Side chains at an antibody interface with a DUF1904 protein

Our target is a DUF1904 domain-containing protein from Williamsoniiplasma, with this sequence: MPTITISGIERKRMEDLYQEIDHISEMVNVHPTKLIFLFANDEVFSIEKTIYIQVEWKQRTDKEEIFAKYLKEFFKDDGDTVSVFFTDVNDKLFVNGRRMK

Our starting antibody Fv, numbered sequentially along each chain, is: VH: EVQLQESGPSLVKPSQTLSLTCSVTGDSVTSGHWSWIRKFPGNKLEYMGYITYNGRTKYHPSLKSRISITRDTSKNQYYLQLNSVTTEDTATYYCASFAGSVWGAGTTVTVSS VL: DIVLTQSPATLSVTPGDSVSLSCRASQSVLIGVHWYQQKSHESPRLLIKYASELESGIPSRFSGSGSGTDFTLSINSVETEDFGMYFCQQRFVFPFTFGGGTKLEIK

Predicted structure:
Amino acid sequence: MPTITISGIERKRMEDLYQEIDHISEMVNVHPTKLIFLFANDEVFSIEKTIYIQVEWKQRTDKEEIFAKYLKEFFKDDGDTVSVFFTDVNDKLFVNGRRMK
Amino acid sequence: EVQLQESGPSLVKPSQTLSLTCSVTGDSVTSGHWSWIRKFPGNKLEYMGYITYNGRTKYHPSLKSRISITRDTSKNQYYLQLNSVTTEDTATYYCASFAGSVWGAGTTVTVSS
Amino acid sequence: DIVLTQSPATLSVTPGDSVSLSCRASQSVLIGVHWYQQKSHESPRLLIKYASELESGIPSRFSGSGSGTDFTLSINSVETEDFGMYFCQQRFVFPFTFGGGTKLEIK
């Protein structure tokens, strides 16, 4: 289940991004029900106003560039820098106490 | 299993509003995003806009002042309104799923006096 | 808006031939190109997603390739049911613009 955590934006901008869920699902080839968006509700301290995005998913190397550039374009007016960091996750996900392999 | 079907008038006069209905079967209109696309004479396709699973809309910038896409979840339908039409709006109008995996049969609309 | 230019405008072939259809974008759309087929009096049919992903139910004689600005739809051994119009569409940024189409016709 891909998880997208975003720091340094207003809540409304996360809501706006979520309205694009079918486009994101299509772009990254993941069913919409498997996408999780986390609004970090935090403050980013940086010299340039930075939007920091962590994407945790099972490796999708061929989708990283298009998704990172999509997020840059989406948030281009929300900050000076949009940083997207991809983390490859393993199969240790448990849902309701059951391992999901 | 998902099927889409357009309905509405085939002839509309200039300056009037074009109103079309897309009937969705085999899926709920609240389960995804749904689009309107038109094909002009000469095989030019234009992505007009879409309505999201929760009723928000996105419109082609060139149509934004005159287009409205709405839905009725109880009828499992979504709608196109295009205001102030001209002969340049003559086209075949399609409803389609957001991904383009399912299309209606299309309905040809002529704008003429 | 991102302009897509398809070439050739018309391609005349005999069944059994292998063909390639070109789509060129005015700026990079990465892998964000879809391909559609539209036969006479039918609605468009999605063939290829995101440059190279074959849509479920589409024959394996169809394939797609490319990235950036240059994209190709290939049909290996054209069948009689393949004649019709072919459109590319970019899905990187809204509005999702289409190419002008290539007509595949029998020689």
């Amino acid at each position: 289940m891909p998880t997208i955590t975003i720091s340094g934006i207003e809540r409304k901008r996360m809501e706006d991004l979520y309205q694009e869920i079918d486009h994101i699902s299509e772009m990254v080839n993941v069913h919409p029900t498997k996408l999780i968006f986390l609004f970090a509700n935090d403050e980013v301290f940086s010299i340039e106003k930075t939007i920091y995005i962590q994407v945790e998913w099972k490796q999708r190397t061929d989708k990283e560039e298009i998704f990172a550039k999509y997020l840059k374009e989406f948030f281009k007016d929300d900050g000076d820098t949009v940083s997207v960091f991809f983390t490859d996750v393993n199969d240790k996900l448990f849902v309701n106490g059951r391992r999901m392999k | 299993e998902v099927q889409l079907q357009e309905s509405g008038p085939s002839l509309v006069k200039p300056s009037q509003t074009l109103s079309l209905t897309c009937s969705v079967t085999g899926d709920s209109v609240t389960s995804g995003h749904w689009s309107w696309i038109r094909k002009f004479p000469g095989n030019k396709l234009e992505y007009m806009g879409y309505i999201t699973y929760n009723g928000r809309t996105k419109y082609h910038p060139s149509l934004k002042s005159r287009i409205s896409i709405t839905r009725d979840t109880s009828k499992n339908q979504y709608y196109l309104q295009l205001n102030s039409v001209t002969t340049e709006d003559t086209a075949t109008y399609y409803c389609a799923s957001f991904a383009g995996s399912v299309w209606g049969a299309g309905t040809t609309v002529t704008v003429s006096s | 808006d991102i302009v897509l230019t398809q070439s050739p405008a018309t391609l005349s072939v005999t069944p059994g031939d292998s063909v390639s259809l070109s789509c060129r974008a005015s700026q990079s759309v990465l892998i964000g190109v879809h391909w559609y087929q539209q036969k006479s009096h039918e609605s468009p049919r999605l063939l290829i997603k995101y440059a190279s992903e074959l849509e479920s139910g589409i024959p394996s004689r169809f394939s797609g390739s490319g990235s950036g600005t240059d994209f190709t739809l290939s049909i290996n051994s054209v069948e009689t049911e393949d004649f019709g119009m072919y459109f590319c569409q970019q899905r990187f940024v809204f509005p999702f613009t289409f190419g002008g189409g290539t007509k595949l016709e029998i020689k």

All the structures and binding effects we discuss are computed predictions rather than laboratory measurements.

We begin with the starting design as the baseline and substitute heavy F98->Q. The calculation strongly disfavors this candidate. In the baseline, this CDR-H3 phenylalanine rests against target D22 and H23, both in a helix. Glutamine replaces the flat, nonpolar ring with a flexible, polar side chain, and the model can no longer place the antibody reliably. We have no new contacts to read, but we can infer that the ring provides packing that an amide cannot.

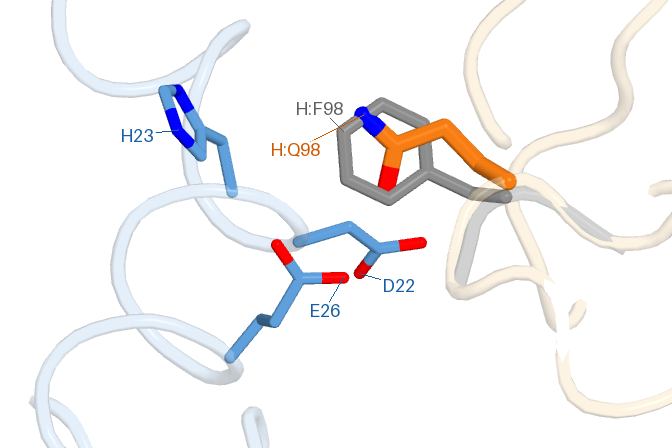
Heavy F98->Q is overlaid on the baseline pose by target D22, H23 and E26, with the old side chain gray, the new one orange and target residues blue. These views use one predicted model apiece and draw its polar contacts as dashes; the text counts only contacts that most of the models share.

Heavy F98->Y is expected to give a weaker binder. Tyrosine keeps the ring that meets target D22 and H23 and adds only a hydroxyl, yet the binding arrangement is again uncertain. The penalty is smaller than for glutamine, so the ring probably counts for something, while its tip may have no room or partner for a polar group.

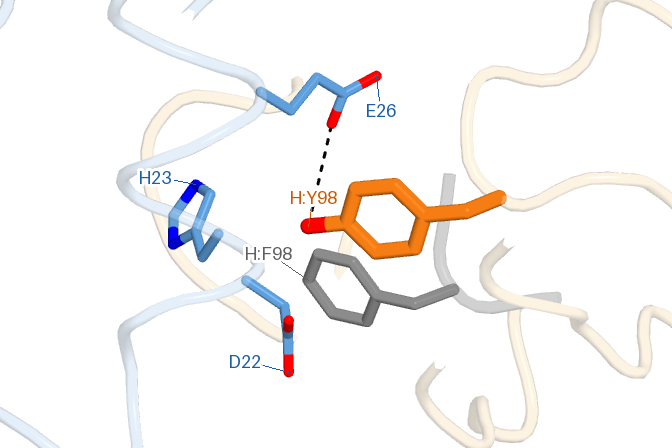
Heavy F98->Y is shown with target D22, H23 and E26.

One residue along, heavy A99->K is heavily disfavored by the calculation. The alanine only grazes target E26. You might imagine a lysine pairing with that glutamate, but no dependable complex emerges. Perhaps a long, charged side chain cannot fit beside E26, which light-chain residues already surround.

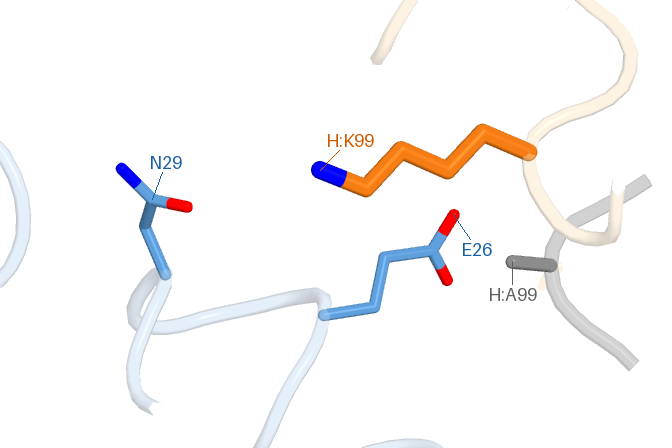
Heavy A99->K appears beside target E26 and N29.

In CDR-H1 we try heavy H33->S, and the calculation favors it. Histidine lies against target D22 and hydrogen bonds to it, with backbone bonding involved as well. Serine keeps all of those interactions. The new contact elsewhere brings heavy R56 near target K12, a pairing of like charges that hardly explains a gain. Possibly a compact hydroxyl serves the aspartate with less crowding than an imidazole. This candidate becomes the baseline.

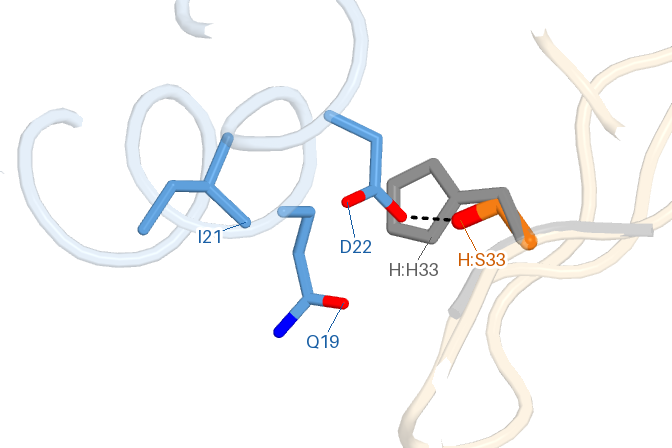
Heavy H33->S is drawn with target Q19, I21 and D22.

At the same position, heavy S33->D is expected to be a much weaker binder. Aspartate still touches target D22, but the hydrogen bonds give way to two negative charges side by side. Nearby, heavy T52 loses its hydrogen bond to target Q19 and heavy Y53 leaves target Y18. Histidine and serine can both donate a hydrogen bond to a carboxylate, whereas aspartate most likely repels it. We keep the serine.

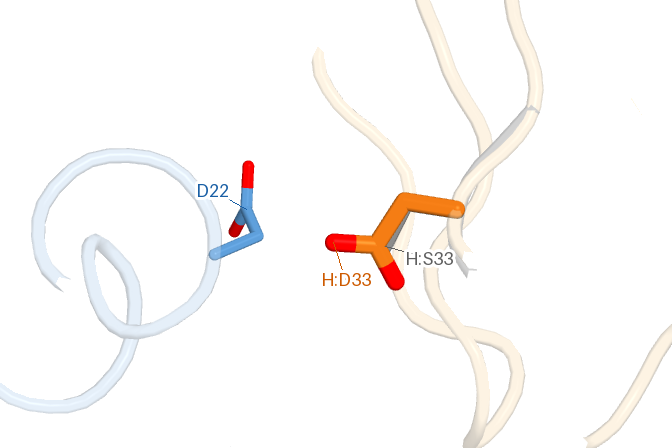
Heavy S33->D is shown at target D22, with the old binder overlaid on the new pose.

Moving to CDR-H2, we find heavy Y50->F disfavored by the calculation. The tyrosine hydrogen bonds to target E20, and without the hydroxyl the ring makes no lasting contact with the target. The neighbors also rearrange: heavy R56 takes over from heavy T52 in hydrogen bonding to target Q19, and gives up its salt bridge to target D16. The hydroxyl appears to help hold this polar network in place.

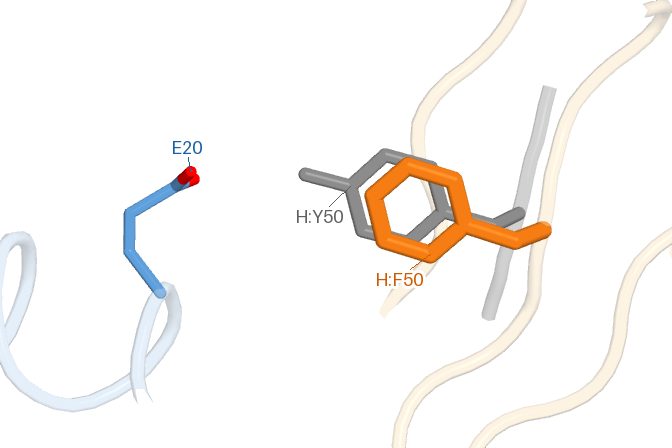
Heavy Y50->F is shown facing target E20.

Over in CDR-L3, light F92->L leaves the predicted binding about the same. Phenylalanine covers target I66, K69 and Y70, while leucine keeps I66 and K69 and lets go of Y70. Nonpolar bulk against the isoleucine and the hydrocarbon stem of the lysine may be most of what this position needs. With no gain on offer, the baseline retains phenylalanine.

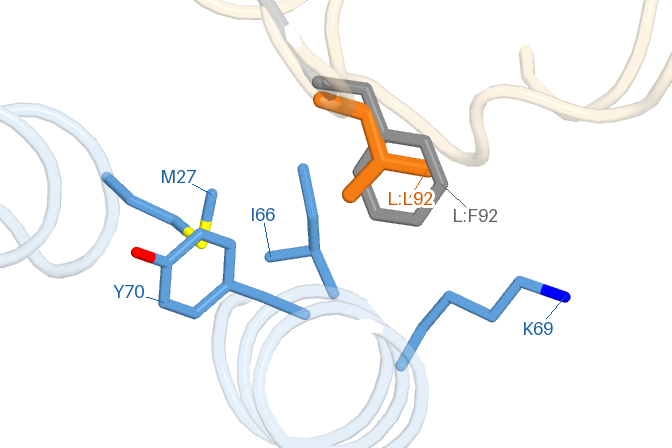
Light F92->L is seen among target M27, I66, K69 and Y70.

Next door, the candidate light R91->Y is expected to be a far weaker binder. The arginine forms a salt bridge with target E26 and a backbone hydrogen bond with target H23. With tyrosine here, the model settles on no reliable docking. A neutral ring cannot balance the glutamate's charge, and that loss, perhaps together with the change in shape, is the likely cause.

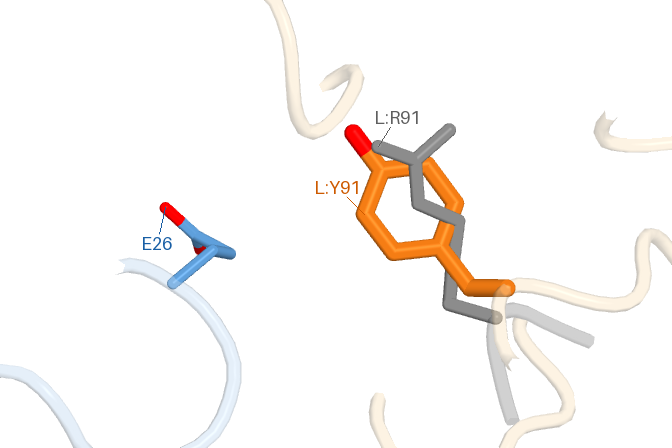
Light R91->Y is shown next to target E26.

The calculation also strongly disfavors light I31->F, in CDR-L1. Isoleucine sits against target I66, one aliphatic side chain on another. Phenylalanine is hydrophobic too, but it is larger and rigid, and the position of the antibody becomes uncertain. We may suspect that this spot selects for shape as well as nonpolar character.

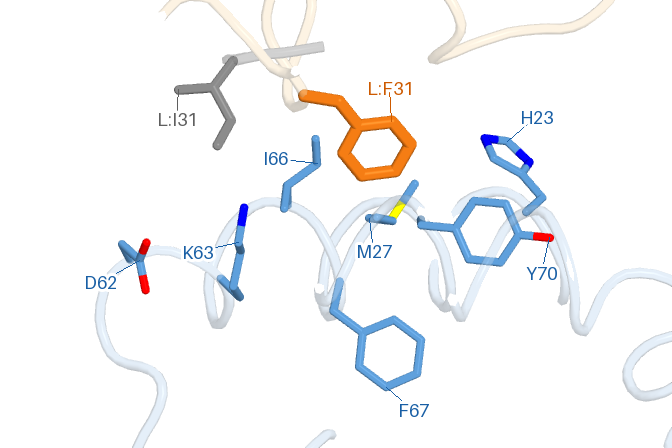
Light I31->F is overlaid on the baseline pose amid target H23, M27, D62, K63, I66, F67 and Y70.

With light L30->V, we expect a much weaker binder. Leucine lies across target E65, I66 and K69 on the face of a helix. Valine is shorter and branches close to the backbone, so it plausibly fails to span that surface. The model offers no trustworthy arrangement in which to check this.

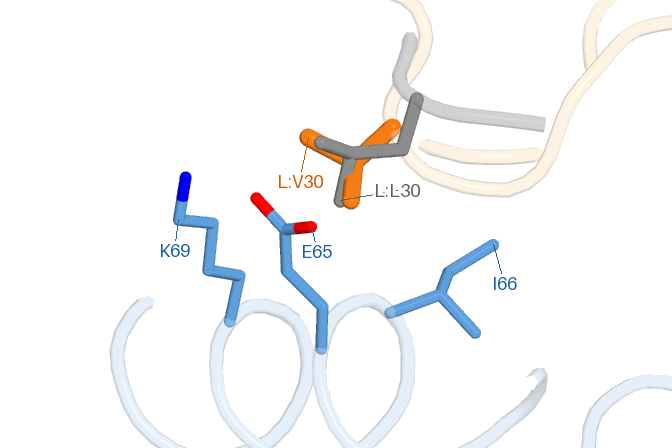
Light L30->V is overlaid on the baseline pose near target E65, I66 and K69.

Back in CDR-H2, heavy N54->D is disfavored by the calculation. Asparagine only brushes target Q19, and aspartate has no persistent partner. The larger changes come elsewhere. Heavy S33 loses its packing and backbone hydrogen bond with target D22, and heavy Y50 loses its bond to target E20. Heavy T52 and R56 now engage D22, and heavy Y53 reaches target P32. An extra negative charge facing this acidic stretch may shift the heavy chain into a poorer fit.

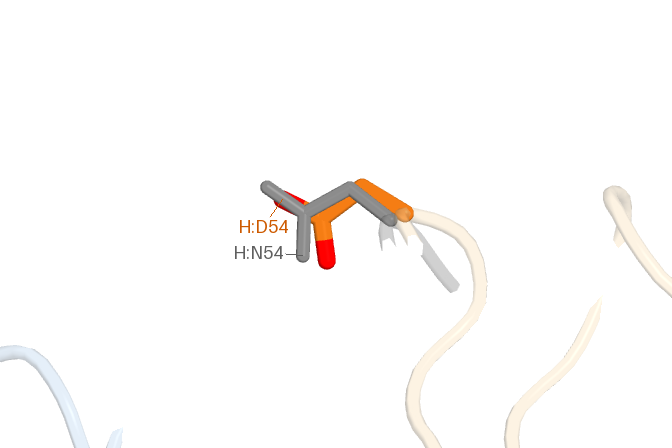
Heavy N54->D is shown with the old binder overlaid on the new pose and no target residue close enough to draw.

Light H34->R is expected to make a far weaker binder. This CDR-L1 histidine sits against target E26, so arginine would seem to offer a salt bridge, yet the calculation finds no convincing complex. Light R91 already pairs with that glutamate, and another large cation may crowd or repel it. As with lysine at heavy 99, an opposite charge nearby does not ensure a good fit.

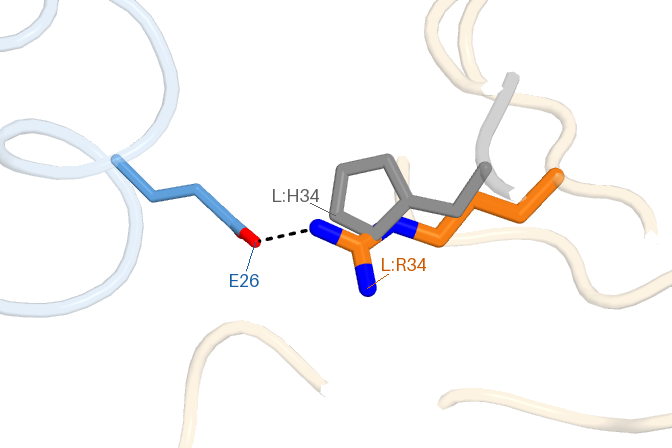
Light H34->R is drawn alongside target E26.

We return to CDR-H3 with heavy F98->M, which the calculation disfavors by a wide margin. Methionine still contacts target D22 and H23, but the surroundings change. Heavy S33 loses its backbone hydrogen bond to D22, and heavy Y50 and T52 lose their bonds to target E20 and Q19. New packing, including heavy A99 against target E26, evidently does not compensate. Taking glutamine, tyrosine and methionine together, we infer that a rigid, wholly nonpolar ring best seats the heavy chain.

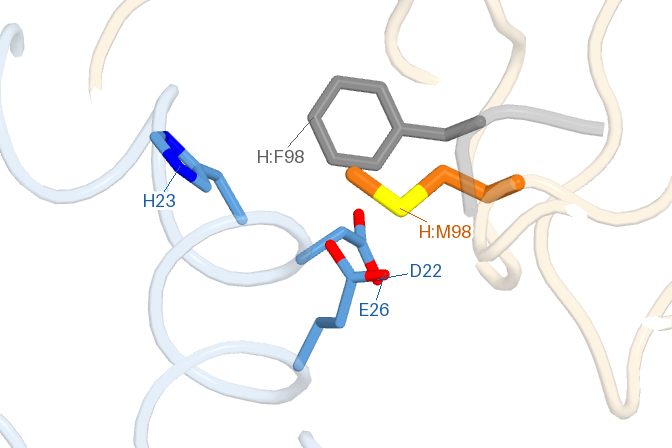
Heavy F98->M is shown against target D22, H23 and E26.

Our next candidate, light L30->Y, is expected to be a stronger binder. Tyrosine meets the same target residues as leucine, E65, I66 and K69, and across the interface heavy Y53 gains contact with target Q19. A broad ring probably covers the isoleucine and the stems of the charged residues more fully. That reading also fits the result with the shorter valine. We carry tyrosine forward in the baseline, together with heavy S33.

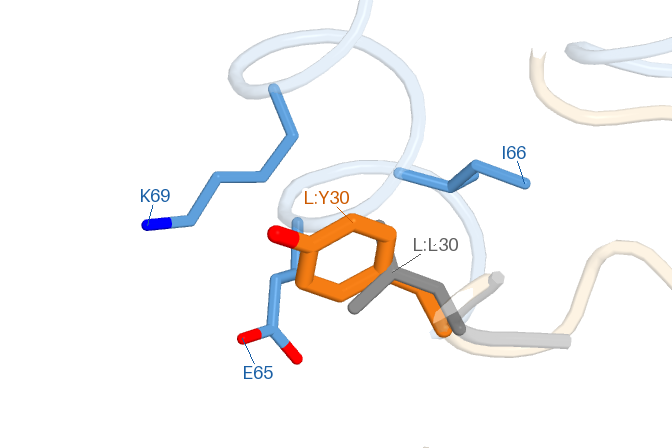
Light L30->Y is shown with target E65, I66 and K69.

In the same loop, light G32->F is sharply disfavored by the calculation. Glycine makes only glancing contact with target I66, and adding a ring leaves the model unsure where the antibody binds. There may be no space for a large side chain here, or the loop may need the backbone freedom of glycine. This candidate cannot separate those explanations.

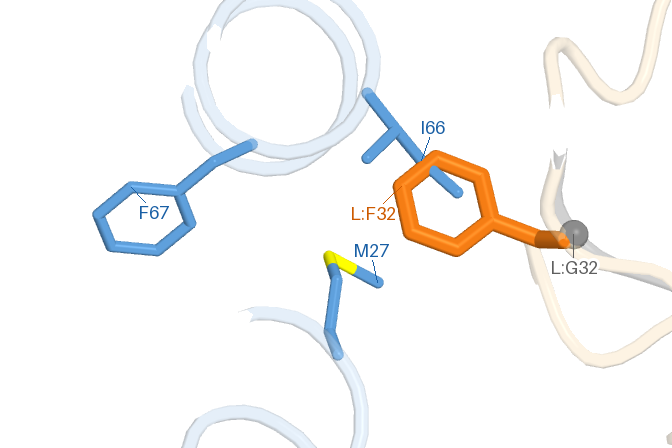
Light G32->F is overlaid on the baseline pose beside target M27, I66 and F67.

In CDR-L3, the calculation favors light V93->L. Valine scarcely reaches target E73, whereas leucine settles against it. The extra length probably lets a nonpolar side chain lie along the hydrocarbon part of the glutamate, extending the interface along this helix. Leucine joins the baseline.

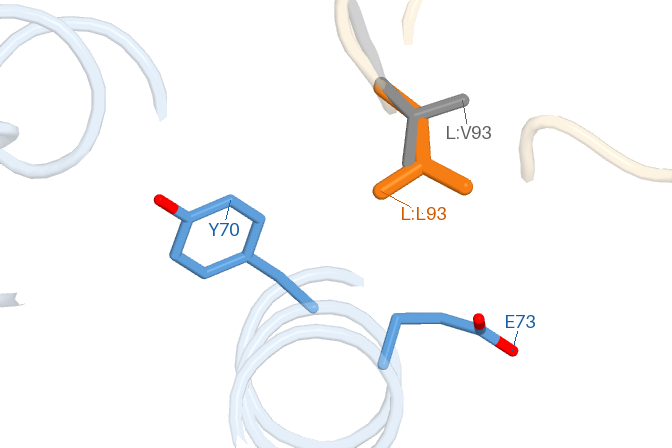
Light V93->L is shown near target Y70 and E73.

For heavy Y53->F, the expected binding is essentially unchanged. Either ring at this CDR-H2 position nestles against target Y18, Q19 and I21, so the hydroxyl seems dispensable. Compare heavy Y50, where the same substitution removes a hydrogen bond and is disfavored. What a tyrosine contributes depends on what it faces. The baseline keeps Y53.

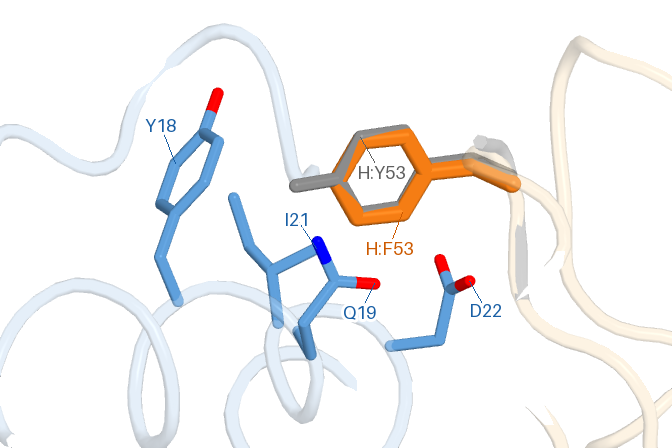
Heavy Y53->F is drawn with target Y18, Q19, I21 and D22.

Light I31->L is expected to yield a much weaker binder. In the current baseline, isoleucine contacts both target K63 and I66. Leucine has the same atoms with the branch moved outward, and even so no well-defined complex is predicted. Alongside the phenylalanine result, this suggests that the particular shape of isoleucine matters, either for meeting the target or for supporting CDR-L1.

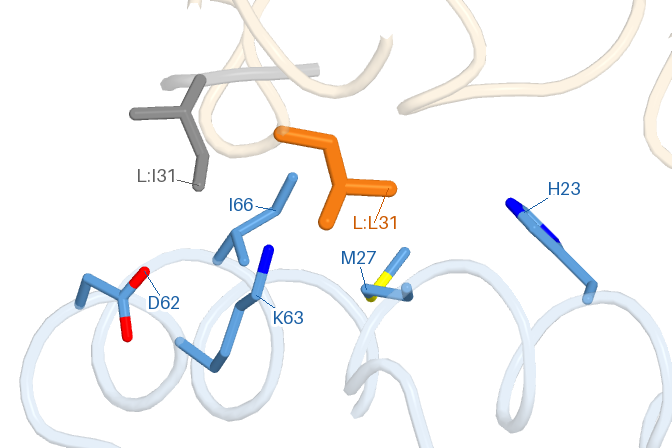
Light I31->L is overlaid on the baseline pose among target H23, M27, D62, K63 and I66.

The best design overall combines heavy H33->S, light L30->Y and light V93->L. It is expected to be a much stronger binder than the starting antibody, and its interface is modelled with confidence. Its sequence is: VH: EVQLQESGPSLVKPSQTLSLTCSVTGDSVTSGSWSWIRKFPGNKLEYMGYITYNGRTKYHPSLKSRISITRDTSKNQYYLQLNSVTTEDTATYYCASFAGSVWGAGTTVTVSS VL: DIVLTQSPATLSVTPGDSVSLSCRASQSVYIGVHWYQQKSHESPRLLIKYASELESGIPSRFSGSGSGTDFTLSINSVETEDFGMYFCQQRFLFPFTFGGGTKLEIK

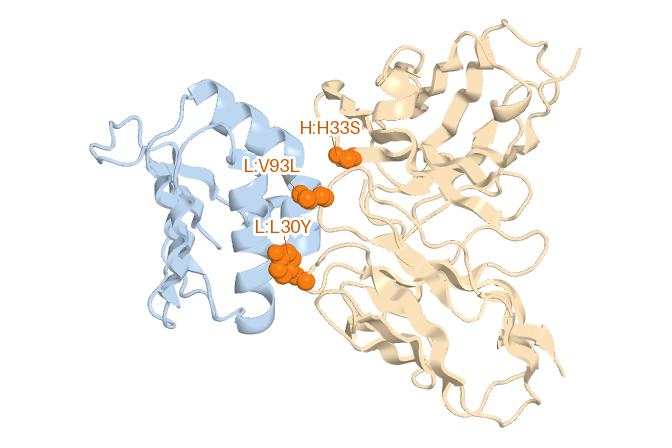
The whole final complex is shown with the target pale blue, the binder pale orange and the side chains that differ from the start as orange spheres.

So what does this target want from a binder? Along its acidic helical stretch from D16 to E26, the predictions favor well-placed hydrogen bond donors and positive charges. These are a small hydroxyl at heavy 33 for target D22, the hydroxyl of heavy Y50 for target E20, and light R91 for target E26. Between them, heavy 98 needs phenylalanine against target D22, H23 and E26, while either ring tried serves at heavy 53. The final model also pairs heavy T52, R56 and K58 with target Q19, D16 and E20, respectively, and light Y50, E53 and F96 with target E26, K63 and H23, although no candidate tests those positions.

Around target I66, the predictions favor nonpolar surface of the right shape: a broad ring at light 30, isoleucine at light 31, phenylalanine or leucine at light 92, and leucine at light 93 to reach target E73.

They disfavor new acidic residues at heavy 33 and 54, extra long cations near target E26 at heavy 99 or light 34, a shorter side chain at light 30, and a bulky ring in place of light G32. Even conservative substitutions at heavy F98 and light I31 are predicted to weaken binding, so the calculations favor leaving both as they are.